Researcher: The binder covers a patch of the target where hydrophobic helix and loop side chains lie among charged ones, next to the start of the chain. The target is a maleylpyruvate isomerase N-terminal domain-containing protein from Actinomycetes, and the binder is a 76-residue minibinder.

Target sequence: MTETPGREQLTDLLAEQWEAIALLVADLDEKTWRRTSPLPGWTLFDVVAHVIGTESWLLGQTPPPHDPLRPKTDVRTLPHVRNEVAVLNEIWVDRLRPLSGKRLLALFDETTERRRAALAAMDDDAWQATTVSPVGQVPYGRFMRVRLFDCWMHELDLADGIGRSVPEGGAGAEA

Starting binder sequence: MSELDRRIEEFLDRQPLLRALARFLDFMGSPEERRLARRYRGEIREMLEDPEPSEEARRRFREALRELWRERLRRR

Co-folded model of the target and the binder:
């Protein structure tokens, strides 16, 4: 039996989903962080960086500036980058790659805590406001259900790359 | 062709496929729906991340939606 979660319930589910990702990767060493994932062109590190990038973008942030001491990657030349959404995703991932896995996880925790606070502060008008999303122009709340589902898919990607199973009762699995 | 199958095809034909996904996600998934979503997550991700998907990607996504909505509607 499925039910439509309200704003507070969905916020709690998102926070639980982010915590599941954090716990899954909490003890990875740097070698494991850099292991390839099921997603073309992305390591396990890159998957988590992508989640950070999406949530940061939803907070109104832009990617970190390019580190001038590193070679500049033209992300548009990468074989898996085929459209403008992929360009933005890849820029976020590329700009976070200089971090260690431990620093990436700290940033993940900070970013998702800010997201949880932002969602908790949102009123019903903002929740129902139309926003642009991968599934079209939809109410913000519907976009957040897509976010929950997407984060669950990334947990599965990470679990596959690590070689762990994902519990059946996780928050994203309930979405 | 079953009546359920026909209704699912009509439902998918009258709206953008991504809207059909969004409507599916309005409700929490059952264990069986979650299993299907796990199985088809590549097809779903490809459509969510590509604003100009190929015909093959669209076909594979439509198949995933058919299976998800069949499972949703069988339980009613």
């Amino acid at each position: 039996m499925t039910e439509t979660p309200g704003r507070e319930q969905l916020t709690d589910l998102l926070a639980e989903q982010w915590e599941a990702i954090a716990l899954l990767v909490a003890d990875l060493d740097e070698k494991t962080w850099r292991r390839t994932s099921p997603l073309p062109g992305w390591t396990l590190f890159d998957v988590v960086a992508h989640v950070i990038g999406t949530e940061s973008w939803l907070l109104g942030q832009t990617p970190p500036p390019h580190d001038p001491l590193r070679p500049k990657t033209d992300v548009r030349t990468l074989p898996h980058v085929r459209n403008e959404v992929a360009v933005l995703n890849e820029i976020w991932v590329d700009r976070l790659r200089p971090l260690s896995g431990k620093r990436l996880l700290a940033l993940f925790d900070e970013t998702t805590e800010r997201r949880r606070a932002a969602l908790a502060a949102m009123d019903d008008d903002a929740w129902q406001a139309t926003t642009v999303s991968p599934v079209g122009q939809v109410p913000y709340g519907r976009f957040m259900r897509v976010r929950l589902f997407d984060c669950w898919m990334h947990e599965l990607d990470l679990a596959d790359g690590i070689g762990r199973s994902v519990p059946e009762g996780g928050a994203g699995a309930e979405a | 062709m079953s009546e359920l199958d026909r209704r699912i095809e009509e439902f998918l034909d009258r709206q953008p496929l991504l809207r059909a996904l969004a409507r599916f996600l309005d409700f929490m998934g059952s264990p069986e729906e979650r299993r299907l979503a796990r199985r088809y997550r590549g097809e779903i991700r490809e459509m969510l991340e590509d604003p100009e998907p190929s015909e093959e990607a669209r076909r594979r996504f439509r198949e995933a939606l058919r299976e998800l909505w069949r499972e949703r509607l069988r339980r009613r």

Modeller: All structures and binding effects here are computed predictions, with no experimental measurements behind them. Each variant is compared with the baseline, the best design up to that point.

Researcher: The binder's A22, in helix 2, rests against the target's V135 and R142. What happens to affinity with A22->T?

Modeller: Predicted affinity rises, and this variant becomes the baseline. T22 keeps both partners, so a slightly bulkier side chain seems to fit. Elsewhere, binder P51 gains the target's V85, while M28 and R34 lose some packing. The contacts offer no clear reason for the improvement.

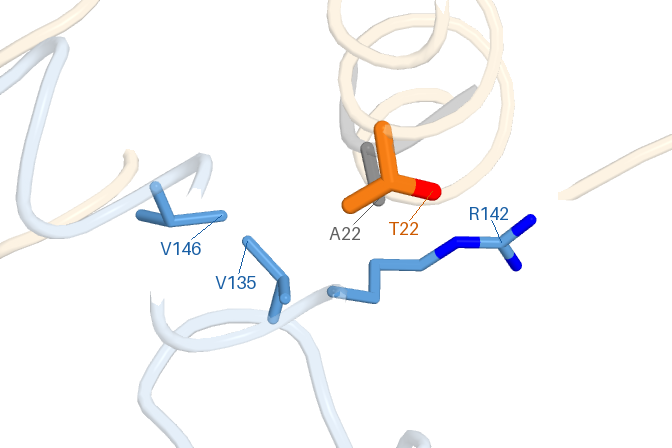
A22->T beside the target's V135, R142 and V146, with the old side chain gray, the new one orange and target residues blue. Only one of the repeated predictions is pictured each time, with dashes for its possible hydrogen bonds; the discussion ignores those that don't recur across predictions.

Researcher: G29, in the binder loop after helix 2, makes a backbone hydrogen bond with the backbone of target E174. After G29->R, how well does it bind?

Modeller: Probably less well, by the prediction, so glycine stays. R29 only grazes the target's T2 and E174, and binder D26 loses its hydrogen bond to target T4. In this setting, the long side chain seems to disturb the loop without finding a firm hold.

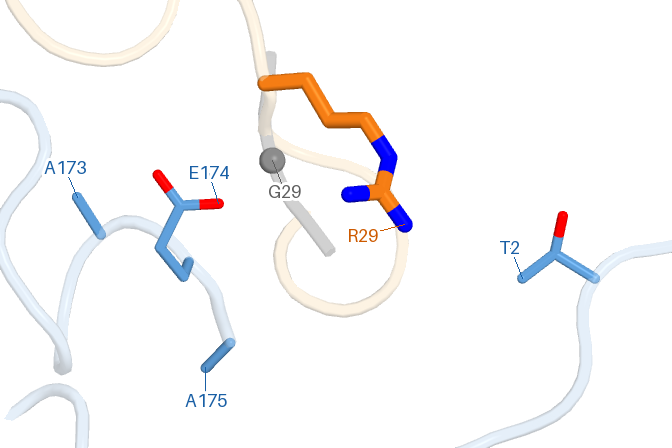
G29->R with the target's T2, A173, E174 and A175.

Researcher: L48, in binder helix 3, lightly touches the target's P134, V135, V146 and M153. P51, in the following loop, lies against target N83 and V85. Say what L48->V with P51->A does to the interaction.

Modeller: It is predicted to loosen it greatly, and neither is kept. V48 just reaches P134, A51 just reaches N83, and binder E49 loses its hydrogen bond to N83. Both side chains shrink, which plausibly leaves this end underpacked, though their shares can't be separated.

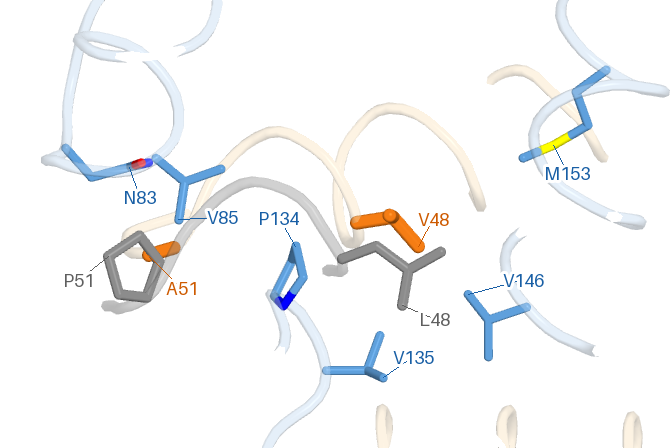
L48->V and P51->A with the target's N83, V85, P134, V135, V146 and M153.

Researcher: In binder helix 2, R19 has no steady target contact, and T22 sits against the target's V135 and R142. What happens to affinity with R19->Q and T22->A?

Modeller: Computed affinity rises, giving a new baseline that differs from the start only by R19->Q. Q19 also lacks a steady contact, A22 has the same partners as threonine, and binder R34 regains target W152. Threonine is evidently dispensable here, but the contacts explain little else.

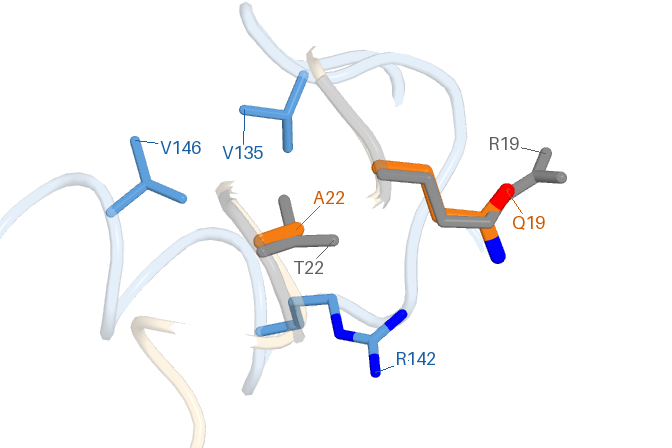
T22->A and R19->Q with the target's V135, R142 and V146.

Researcher: R23, in binder helix 2, brushes target R142. R45, in helix 3, lies on the target's L39 and forms a salt bridge with its D157. After R23->E and R45->A, how well does it bind?

Modeller: Probably far less well, according to the model, so both are dropped. E23 still only brushes R142, while A45 has just a faint contact with target M153. Losing the salt bridge and the packing on L39 is the likely cost, though R23->E may contribute.

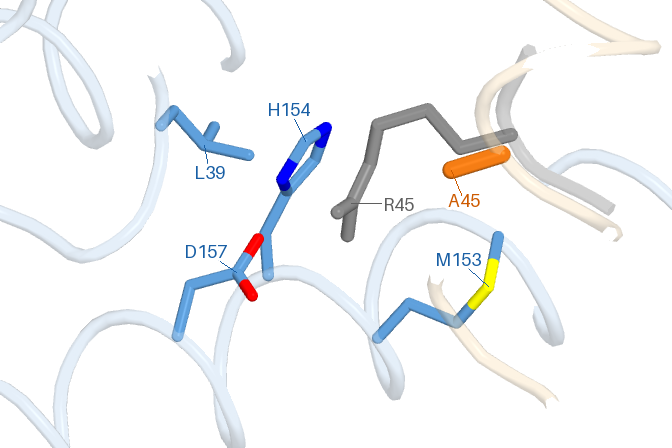
R45->A with the target's L39, M153, H154 and D157.

Researcher: R35, in binder helix 3, packs against target E168 and pairs with its charge. The binder's loop residue D50 hardly reaches target N83. Say what R35->Q with D50->T does to the interaction.

Modeller: The modelled interaction loosens, and the baseline stands. Q35 only skims target A173, and T50 remains marginal at N83. Neutral glutamine can't form the salt bridge, which may be the reason, although the mutations come as a pair.

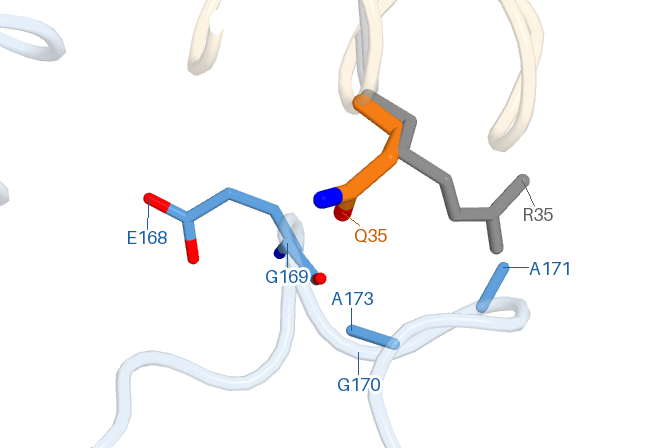
R35->Q with the target's E168, G169, G170, A171 and A173.

Researcher: D26, in binder helix 2, hydrogen-bonds with target T4 and forms a salt bridge with target R142. Binder L48 sits against target P134. What happens to affinity with D26->E and L48->R?

Modeller: Predicted affinity falls sharply, and both are discarded. The model can't place this variant reliably, so its contacts are unknown. Arginine would put a charge among mostly hydrophobic neighbours, and glutamate would lengthen a well-connected side chain, but either explanation is conjecture.

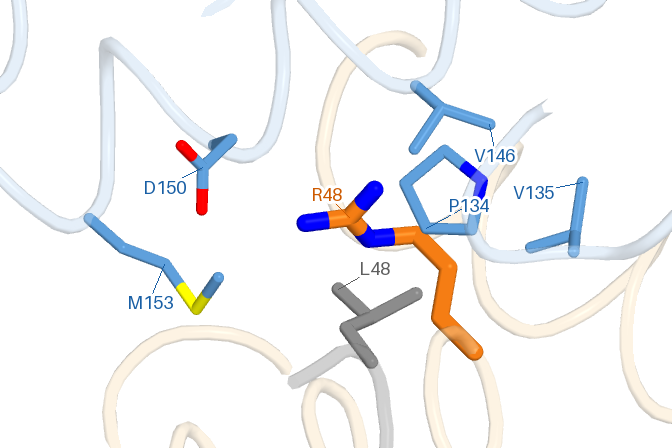
L48->R, with the variant laid onto the earlier design's pose, near the target's P134, V135, V146, D150 and M153.

Researcher: L25, in binder helix 2, lies against the target's V146 and F149. E49, in helix 3, has a backbone hydrogen bond with target N83 and sits near the like charge of target D150. After L25->M and E49->Q, how well does it bind?

Modeller: It is expected to bind much less well, so neither stays. M25 keeps both partners and Q49 keeps the hydrogen bond, while binder P51 loses target V85. Removing a repulsion might be expected to help, and the contacts don't account for so large a drop.

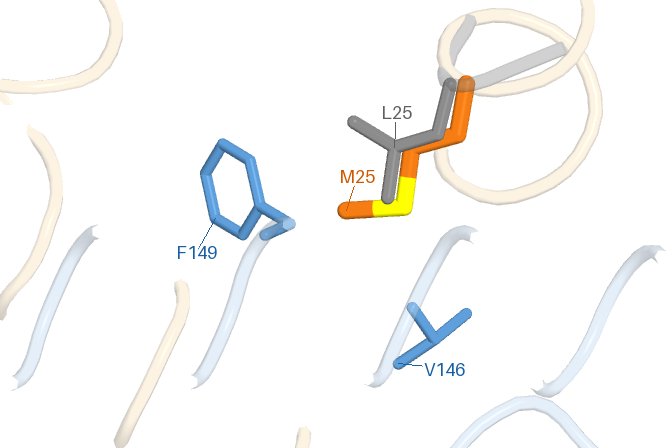
L25->M with the target's V146 and F149.

Researcher: L21, in binder helix 2, scarcely touches target V135, and G29 now only grazes target A173. Say what L21->F with G29->R does to the interaction.

Modeller: It is predicted to tighten it, and both mutations join the baseline. F21 packs against the target's F149. R29 lies on F149 and A175, hydrogen-bonds to the backbone of target G172 and A173, and pairs its own backbone with that of E174. Binder residues 26 to 28 also gain contacts at the start of the target chain.

Since G29->R alone hurts the prediction on an earlier baseline, its value seems to depend on context. Perhaps the two side chains settle together around F149, but no variant isolates F21.

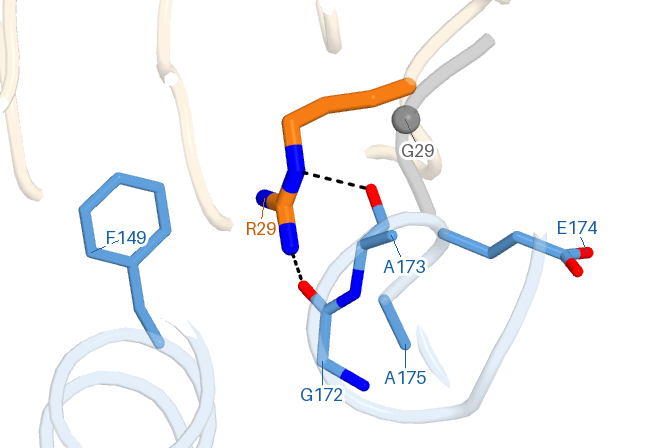
G29->R with the target's F149, G172, A173, E174 and A175.

Researcher: The binder's P51 still rests on target N83 and V85. What happens to affinity with P51->K?

Modeller: Computed affinity falls, so proline stays. K51 makes only a glancing contact with V85, and binder D26 and F27 lose contacts at the start of the target chain. Proline's compact, rigid ring probably fits this loop in a way that neither lysine nor alanine reproduces.

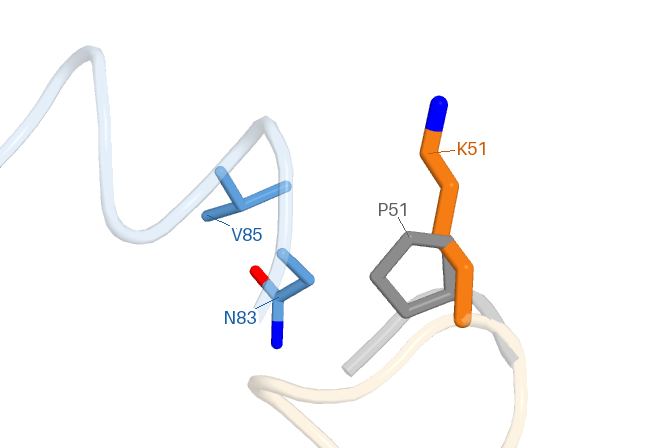
P51->K with the target's N83 and V85.

Researcher: Binder A22 lies against target V135 and R142, and binder L48 against target P134 and V146. After A22->D and L48->V, how well does it bind?

Modeller: Probably far less well, and the baseline is unchanged. No dependable pose emerges from that prediction, so there are no contacts to read. Aspartate might pair with R142 but would bring charge against V135, while valine has less reach than leucine. Either could be responsible.

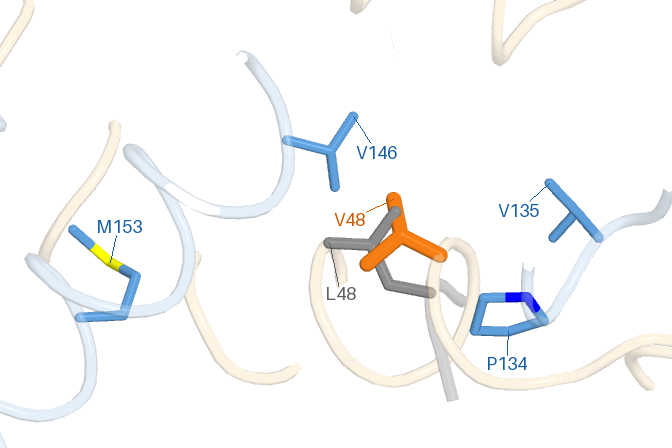
L48->V with the target's P134, V135, V146 and M153.

Researcher: Binder R45 has its packing on target L39 and its salt bridge to target D157. Say what R45->H does to the interaction.

Modeller: It loosens the predicted interaction, so arginine remains. H45 packs against the target's L39 and H154 but has no salt bridge, and binder R38 loses its own to target D160. Histidine is shorter and mostly neutral, which probably suits this acidic stretch less well.

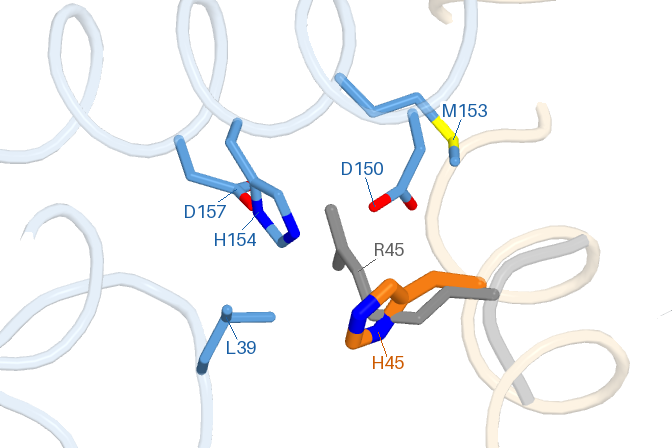
R45->H with the target's L39, D150, M153, H154 and D157.

Researcher: Binder R29 lies on target F149 and A175 and hydrogen-bonds along the target backbone from G172 to E174. I44, in binder helix 3, also touches F149. What happens to affinity with R29->Y and I44->F?

Modeller: Modelled affinity falls, and neither is adopted. Y29 packs against the target's F149 and W152, and F44 stays on F149, but the hydrogen bonds from position 29 disappear. Aromatic packing may not repay that loss, though the larger F44 could also matter.

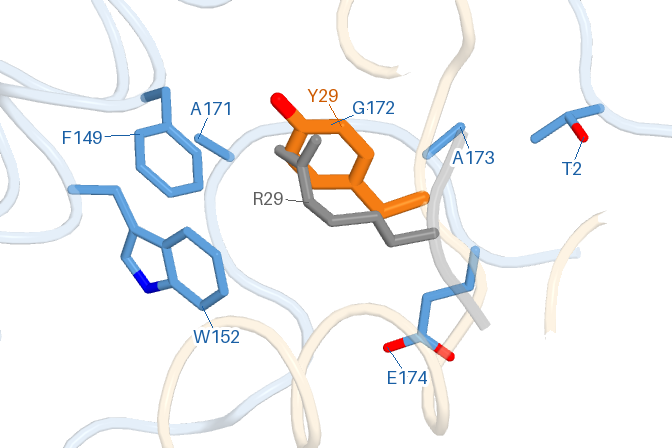
R29->Y with the target's T2, F149, W152, A171, G172, A173 and E174.

Researcher: Binder D26 now hydrogen-bonds with target T4 and forms salt bridges with target R142 and R145. R72, in binder helix 4, touches target M1. After D26->E and R72->W, how well does it bind?

Modeller: The prediction is much weaker binding, so both are left out. E26 retains only the bridge to R142, W72 has no steady contact, and binder F27 loses the target's first three residues. Aspartate's shorter reach may be what lets it engage both arginines and T4, but R72->W clouds the attribution.

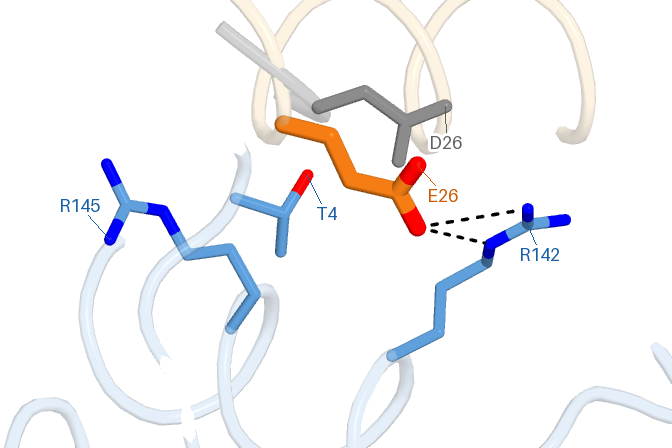
D26->E with the target's T4, R142 and R145.

Researcher: Say what R45->K does to the interaction, given the binder arginine's hold on target L39 and D157.

Modeller: The computed interaction loosens, and the baseline stays. K45 keeps both the packing and the salt bridge and adds target M153, so the contacts alone don't explain it. Arginine's broad, flat charged group may offer better hydrogen-bond geometry, which would also fit the histidine and alanine results.

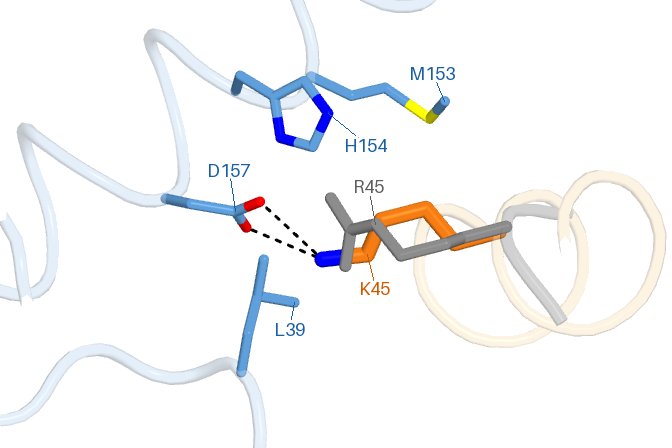
R45->K with the target's L39, M153, H154 and D157.

Researcher: Binder F21 sits on target F149, and binder L48 on target P134 and V146. What happens to affinity with F21->Y and L48->Y?

Modeller: Predicted affinity falls steeply, and neither is carried forward. Y21 adds the target's V135, and Y48 adds V135 and D150, yet binder residues 26 to 28 lose contacts at the start of the target chain. The extra bulk and hydroxyl groups may shift the binder out of its best fit.

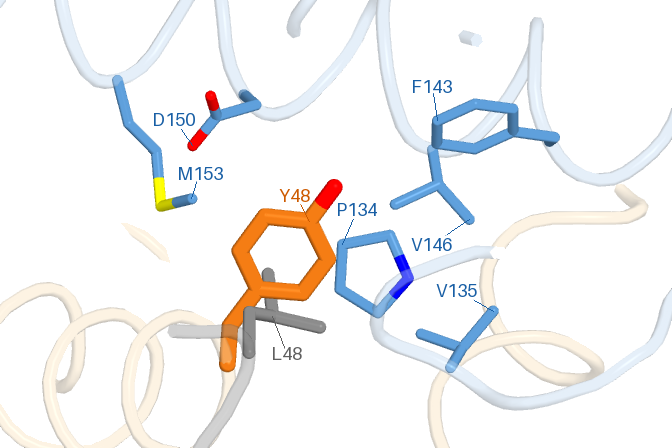
L48->Y with the target's P134, V135, F143, V146, D150 and M153.

Researcher: Which design is best overall?

Modeller: The one carrying R19->Q, L21->F and G29->R. It is predicted to bind far better than the start, with a confidently modelled interface.

Final binder sequence: MSELDRRIEEFLDRQPLLQAFARFLDFMRSPEERRLARRYRGEIREMLEDPEPSEEARRRFREALRELWRERLRRR

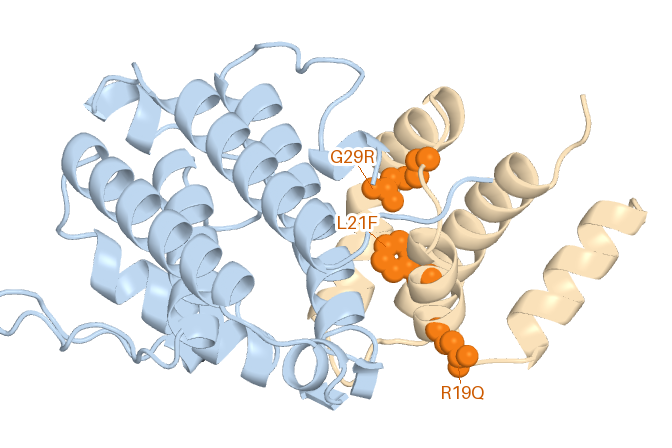
The whole final complex, with the target pale blue, the binder pale orange and side chains that differ from the start as orange spheres.

Researcher: What does this target want from a binder?

Modeller: The predictions favor hydrophobic cover for the target's P134, V135, V146 and F149, supplied by binder L18, F21, L25, I44 and L48, with a small, uncharged residue at 22. Around that core, they favor binder D26 against target R142 and R145, and arginines at 35, 38, 41 and 45 facing target D157, D160 and E168. At the edges, they favor P51 on target N83 and V85, and, with F21 present, R29 bonding to the target backbone from G172 to E174.

They argue against replacing R45, even with lysine, or P51. More tentatively, since these changes come paired with others, they argue against lengthening D26, placing a charge at 22, or making position 48 smaller, charged or aromatic.